# Side-chain changes in a minibinder against serine acetyltransferase

The starting design is a three-helix minibinder of 71 residues, modelled against a largely helical surface of serine acetyltransferase from Bacteroidota. All structures, and all verdicts on whether a change helps, harms or leaves binding alone, are computed rather than measured.

Target sequence: MKPHMLKCDSHRYIKKGENKSLRKVLGGPGVRFMYLFRMCNIYGALHPLGVIARFFFRRMQVKYGFQIPHTCKIGSGLFLGHYGSIVINQHAVLGENCNVAQGVTVGHVSRGAKKGSPIIGNRVWIGANAVVVGNVKIGNDVLIAPLSFVNFDVPDHAVVVGNPAKIVSMKGSEGYIKNV

Starting design: MSDEEFEKELMKFMAKEGLEMVEEMLEAFESGDEKAAEYKEEFADLVDPENKEQFIEMLEYYREQLKEMLS

Predicted complex (target, then binder):
């Protein structure tokens, strides 16, 4: 189970089968971060590998701005193509094969009708500097354009754009989610 | 590659990387390198940063565990 997730994660970053060694595959910040994310979930805090994983994981969080707790519920295949400040609240849920670009916030809202954190489906493409906040449901195959502010439920296959965001089509994320 | 083979390779990769870092940390403490202070602060959640002996004991324990995983 856990090794399957690691294969799915790394597959998102491998190009054309070159440099298949594990060391080469884990060369990029995004894939290495996800590897450590999974290791923190496989091994406990007192296990030697768990301690080592958490050490490196914390350093990557600071160095590359990946503010993504290892306790987040994230399905296989998360793609972090560009580093930079990324914030995902610990109570947020992301499905399988999502893309999260630099500058994205998936955030908690502390009060009001949308109090809580987002639940995001499968194959969601979240563009640079987009903000998704509150207890909202983002469907499967959604495309969230860069710089969008999303604080409402988004149906499957929607394309949302703007601040405040609006649904502008139902063409979804097809063609944007690679190496599944 | 089977899932089991992939897991074994990942474990060895992690153990090897971890062993290198643990040995670097132990060297810093032995030589009095300023990096030793940085390592203590990074592990403040696990050990008292004022207790150097406890930190070294933890590192030596993990070094042995990691070597065993690679053997």

The binder's first helix lays F6, L10, F13 and M14 along a hydrophobic strip that includes target L6, L22 and Y35. Its second helix covers target V51 and F55, and its third rests on target P48. Binder D3, E17 and E42 form salt bridges with target K7, R23/R32 and R59, respectively. This design is the first baseline, and each round starts from the best design so far.

## 1. F6M/L10A/M14F

With F6M/L10A/M14F, all in helix 1, predicted affinity is about unchanged. Binder M6 retains only target L22, and the small A10 only target Y35, while F14 occupies much of the methionine's pocket but loses target M39. A new backbone hydrogen bond between binder M11 and target Y35 may offset the thinner packing. The baseline stands.

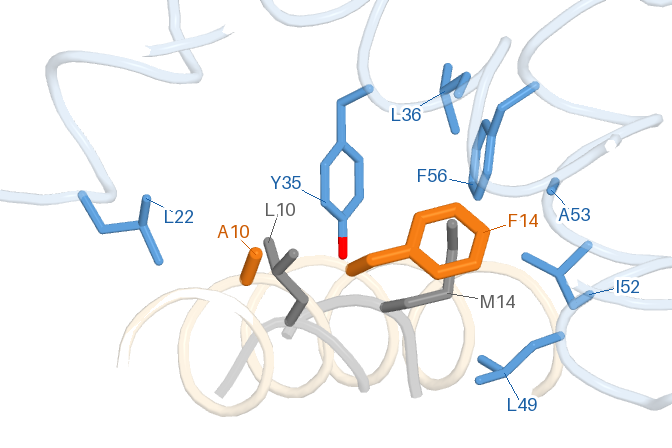
M14F and L10A near target L22, Y35, L36 and I52, with old side chains gray, new ones orange and target residues blue. Throughout, dashed lines are the polar contacts of just the one model drawn; the text counts only contacts that most of the models share.

## 2. E17W/M25H/Y62D

The modelled interaction gets weaker with E17W/M25H/Y62D, which is discarded. In the baseline, binder E17 pairs with target R23 and R32, M25 touches target F55, and Y62 covers target P48 and V51. The variant cannot be placed reliably, so lost charge pairing and lost aromatic packing are only possible causes.

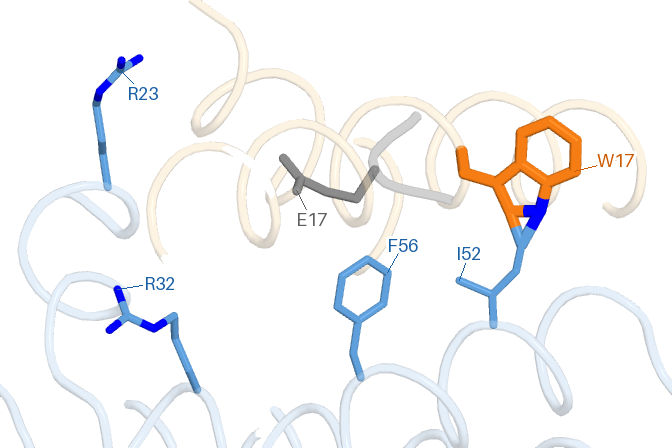
E17W beside target R23, R32, I52 and F56.

## 3. S2E/E42R

S2E/E42R is predicted to diminish binding and is dropped. Binder S2 only grazes target K7, whereas E42 in helix 2 forms a salt bridge with target R59. An arginine there would plausibly be repelled, though the variant's position is too uncertain to show this.

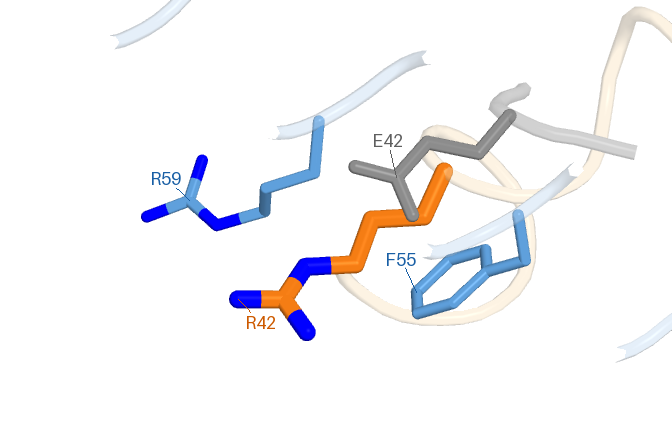
E42R with target F55 and R59.

## 4. D3S/F6V

D3S/F6V leaves predicted affinity much as it was, and the baseline stays. At the start of helix 1, S3 gives up the salt bridge to target K7 but touches target H4 as well as P3. The short V6 scarcely reaches target K7 and L22. This end of the helix appears to tolerate some loss of contact.

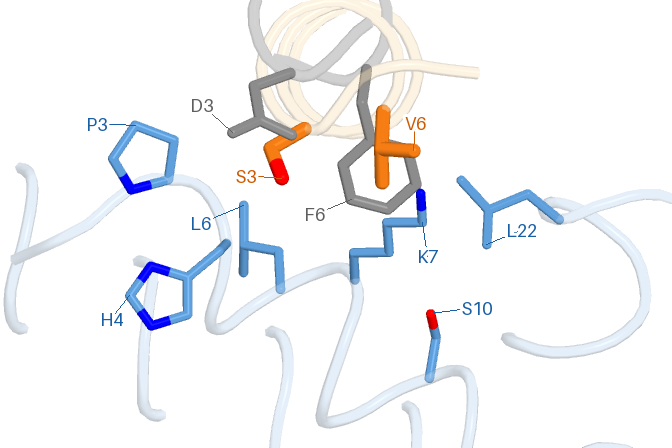
F6V and D3S among target P3, H4, L6, K7 and L22.

## 5. E17Y/L66F

The modelled interaction holds roughly steady under E17Y/L66F, which is not adopted. Binder Y17 trades salt bridges with target R23 and R32 for contact with target F56, while F66 meets target P48 and I52 as leucine does. Aromatic packing may compensate for the lost charge pairing.

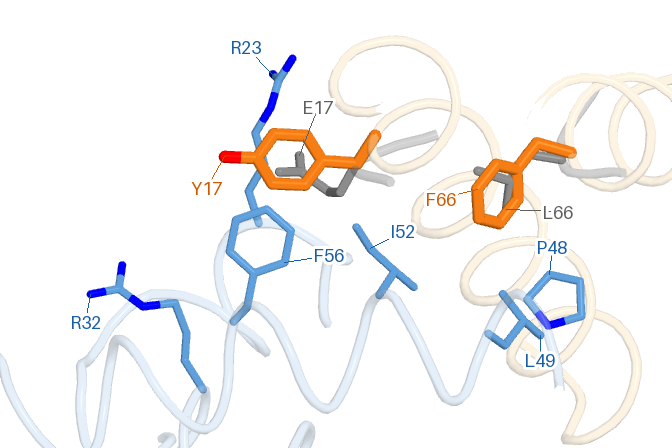
L66F and E17Y with target R23, R32, P48, I52 and F56.

## 6. F6K/L66I

Predicted affinity decreases with F6K/L66I, so the baseline remains. Binder F6 lies against target L6, K7 and L22, and L66 against target P48 and I52. No dependable arrangement emerges for the variant, but lysine may be ill suited to a hydrophobic site beside another lysine.

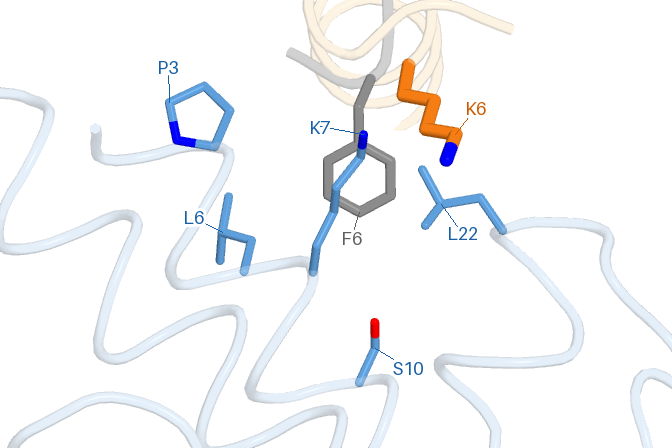
F6K near target L6, K7 and L22, with the variant laid onto the earlier design's pose.

## 7. M1K/Y62H

M1K/Y62H weakens the modelled interaction and is set aside. Binder M1 has a backbone hydrogen bond with target K7. In helix 3, Y62 hydrogen-bonds to the backbone of target L46 and covers target P48 and V51. The shorter histidine might not manage both roles, although the new contacts are unresolved.

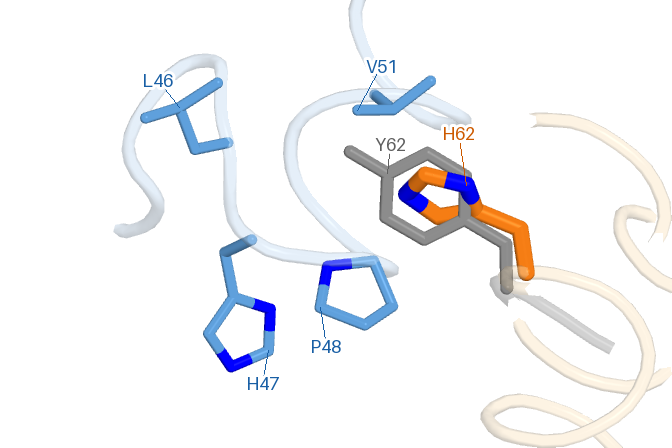
Y62H beside target L46, H47, P48 and V51.

## 8. K35E/N51T/Q65E

Predicted affinity increases greatly with K35E/N51T/Q65E, which becomes the baseline. Binder loop positions 35 and 51 make no lasting target contact before or after, and E65 touches target P48 just as glutamine does. Elsewhere, binder E7, F43 and L46 gain target L6, I52 and R54, respectively, while contacts with target R23 are lost.

These shifts do not readily explain so large a gain. A more negative binder may suit this basic surface, but no single change can be credited.

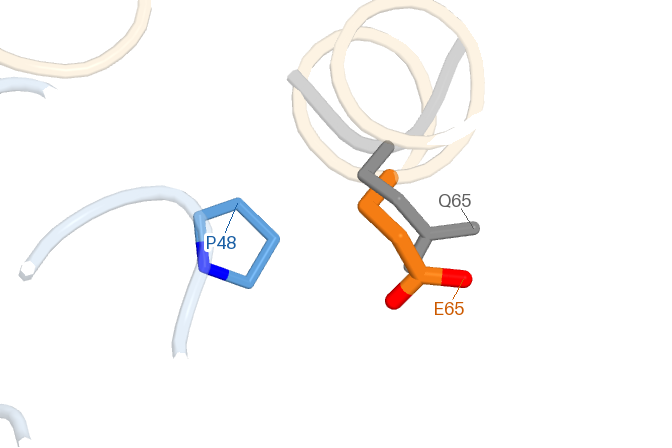
Q65E next to target P48.

## 9. Y39F/V47L

Y39F/V47L, in helix 2, is predicted to diminish binding sharply and is rejected. Binder Y39 lies against target F55 and R59, and V47 just brushes target V51. The variant has no trustworthy placement, leaving it unclear whether the missing hydroxyl or the larger leucine matters.

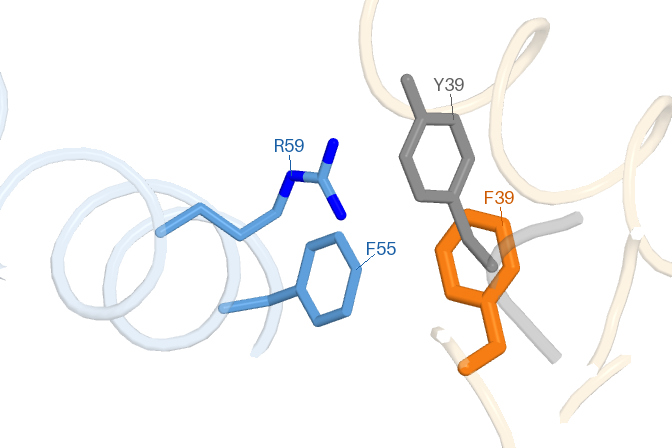
Y39F with target F55 and R59.

## 10. E7W/M11F/A15M

The modelled interaction gets much weaker with E7W/M11F/A15M, and the baseline is kept. Binder E7 contacts target P3 and L6, while M11 and, marginally, A15 meet target L49. Three larger side chains may overcrowd this face of helix 1, but there is no reliable complex to confirm it.

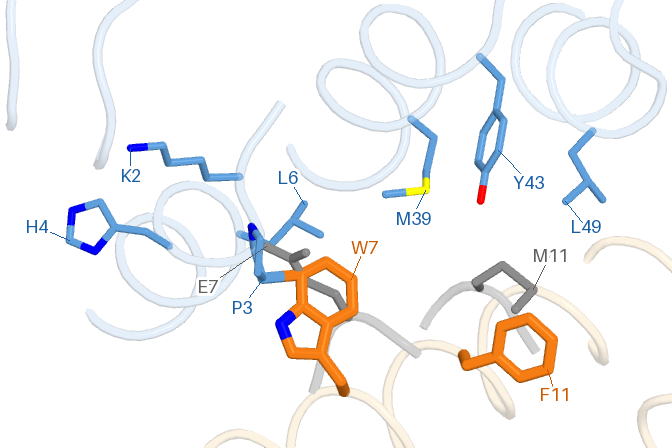
E7W and M11F near target P3, L6, M39, Y43 and L49.

## 11. L10A/F13I

L10A/F13I is predicted to boost binding greatly and is carried forward. Binder A10 releases target L6, L22 and L26 but keeps its packing and backbone hydrogen bond with target Y35. Position 13 shifts from target L26 to L22 and R23. Binder E9 also reaches target L22, and E17 gains a salt bridge with target R32.

Smaller side chains may let helix 1 settle more favorably. Since L10A also belongs to the neutral round 1, any benefit from it seems to depend on context.

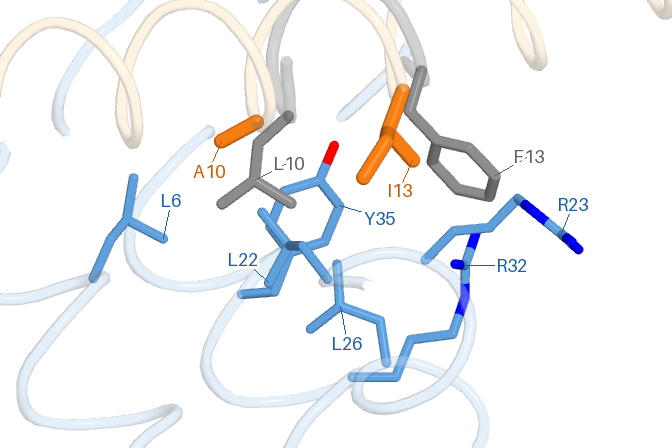
L10A and F13I among target L6, L22, R23, L26 and Y35.

## 12. E7G/M14F/F43M

With E7G/M14F/F43M, predicted affinity decreases, and the changes are dropped. Binder G7 hardly reaches target P3. F14 keeps the backbone hydrogen bond with target Y35 but no longer packs against it, and M43 loses target V51 and I52. Reduced packing and glycine's poor helix propensity could both contribute.

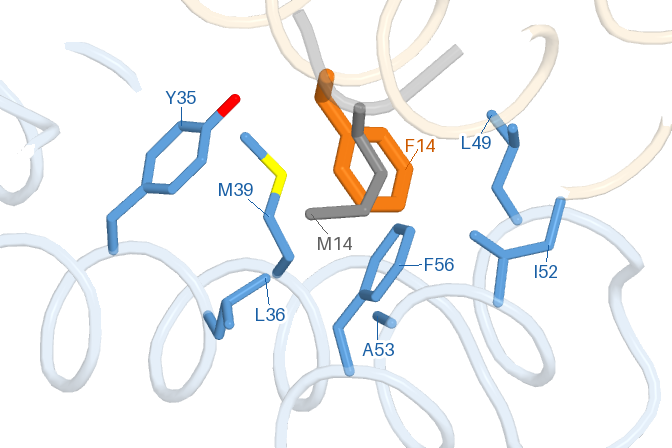
M14F surrounded by target Y35, L36, M39, L49 and I52.

## 13. A15V/E42L

A15V/E42L makes the modelled interaction far weaker and is not retained. Binder V15 now meets target L49, and L42 lies against target F55, R58 and R59, but the salt bridge to R59 is gone. Nonpolar contact seems a poor substitute for an acid beside these arginines, although the valine may share responsibility.

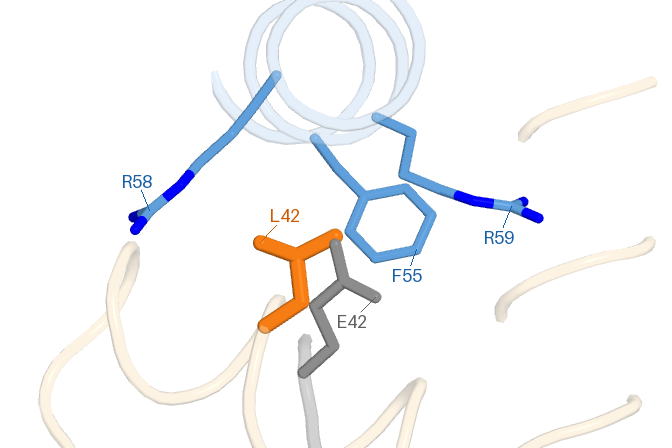
E42L beside target F55, R58 and R59.

## 14. K40F/F43M

Predicted affinity decreases steeply with K40F/F43M in helix 2, leaving the baseline in place. Neither residue at position 40 steadily touches the target. Binder M43 keeps target F55 and reaches R59 but loses V51 and I52, and binder Y39 loses target F55. The missing aromatic ring may loosen this patch, though K40F could also act indirectly.

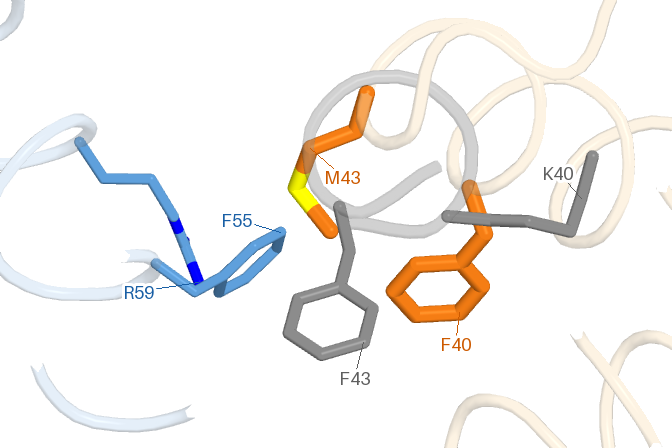
F43M and K40F with target F55 and R59, the old binder laid onto the new pose.

## 15. M21L/E38Q

The modelled interaction gets stronger with M21L/E38Q, giving a new baseline. Binder L21 touches target F55 and F56 as methionine does, and position 38 still has no steady target contact. Binder I13 gains target L26, and V47 gains target V51. The improvement may reflect subtle reseating, since the changed residues' own contacts do not explain it.

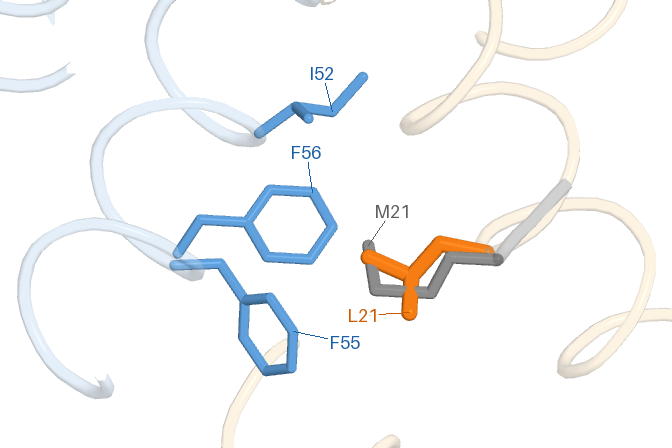
M21L near target I52, F55 and F56.

## 16. F6K/A10Y

F6K/A10Y is predicted to diminish binding and is discarded. Binder Y10 reaches target L6, L22, L26 and Y35, adding hydrogen bonds to target S10 and the L6 backbone. Binder K6, however, loses target L6 and L22 and brings its positive charge close to target K7. Repulsion may outweigh the added contacts, or the tyrosine's bulk may itself be unfavorable.

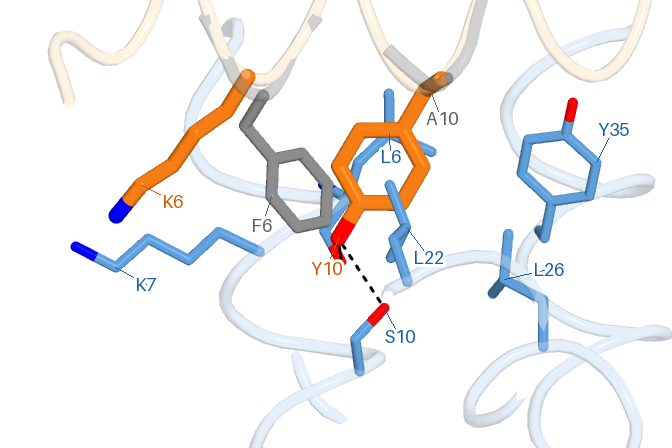
A10Y and F6K among target L6, K7, S10, L22 and Y35.

## 17. F6M/M14F/K16E

A large decrease in predicted affinity follows F6M/M14F/K16E, so the baseline holds. Binder M6 and F14 keep their predecessors' packing partners, and E16 adds a salt bridge to target R23. However, the backbone hydrogen bonds from binder positions 14 and 1 to target Y35 and K7 disappear, and M11 moves from target L49 to M39 and Y43. Helix 1 may be shifting at a cost that the new salt bridge cannot repay.

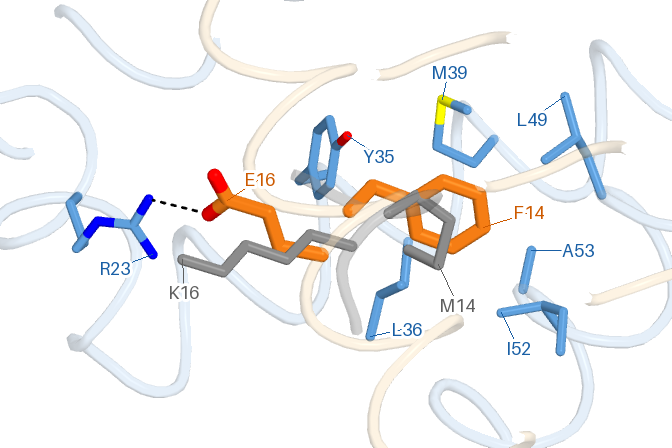
M14F and K16E with target R23, Y35, M39 and L49.

## 18. F6M/F43M

Under F6M/F43M the modelled interaction gets weaker, and neither change is kept. Binder M6 loses target L6, while M43 and L66 both lose target I52. Flexible methionines apparently cover these hydrophobic surfaces less fully than the rings they replace.

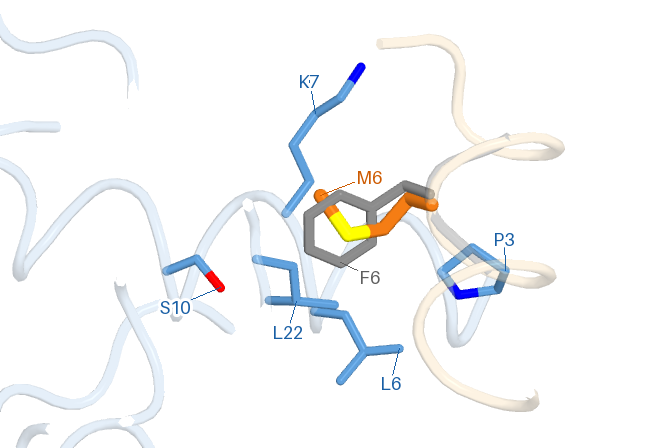
F6M near target L6, K7 and L22.

## The final design and what the target favors

The best design is the baseline from round 15, carrying L10A/F13I/M21L/K35E/E38Q/N51T/Q65E. Its predicted affinity is far above that of the start, and its interface is modelled with confidence.

Final design: MSDEEFEKEAMKIMAKEGLELVEEMLEAFESGDEEAAQYKEEFADLVDPETKEQFIEMLEYYREELKEMLS

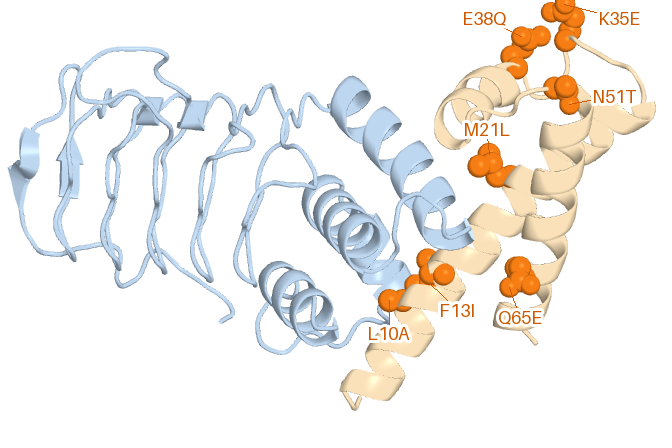
The final complex, with the target pale blue, the binder pale orange and side chains that differ from the start as orange spheres.

The predictions favor a hydrophobic interface bordered by acidic residues, although every change is tested in company and preferences at single positions remain inferences. On helix 1, they favor flexible M14 in the pocket lined by target Y35, L36, M39, L49, I52 and A53, small A10 paired with aliphatic I13, and L21 against target F55 and F56. On the other helices, they favor aromatic side chains: Y39 at target F55, F43 across target V51, I52 and F55, and Y62 over target P48 and V51. Binder E42 is best left acidic opposite target R59, whereas the salt bridges of binder D3 and E17 appear more replaceable.

The predictions disfavor sets that put lysine at binder position 6, arginine or leucine at 42, or methionine at 43, as well as those that replace either interface tyrosine. Other nonpolar residues at position 6 and phenylalanine at 14 are tolerated in the starting background but accompany losses later. Added bulk along helix 1 never accompanies a gain, so the modelled preference there is for compact, closely fitting side chains that preserve the backbone hydrogen bonds with target Y35.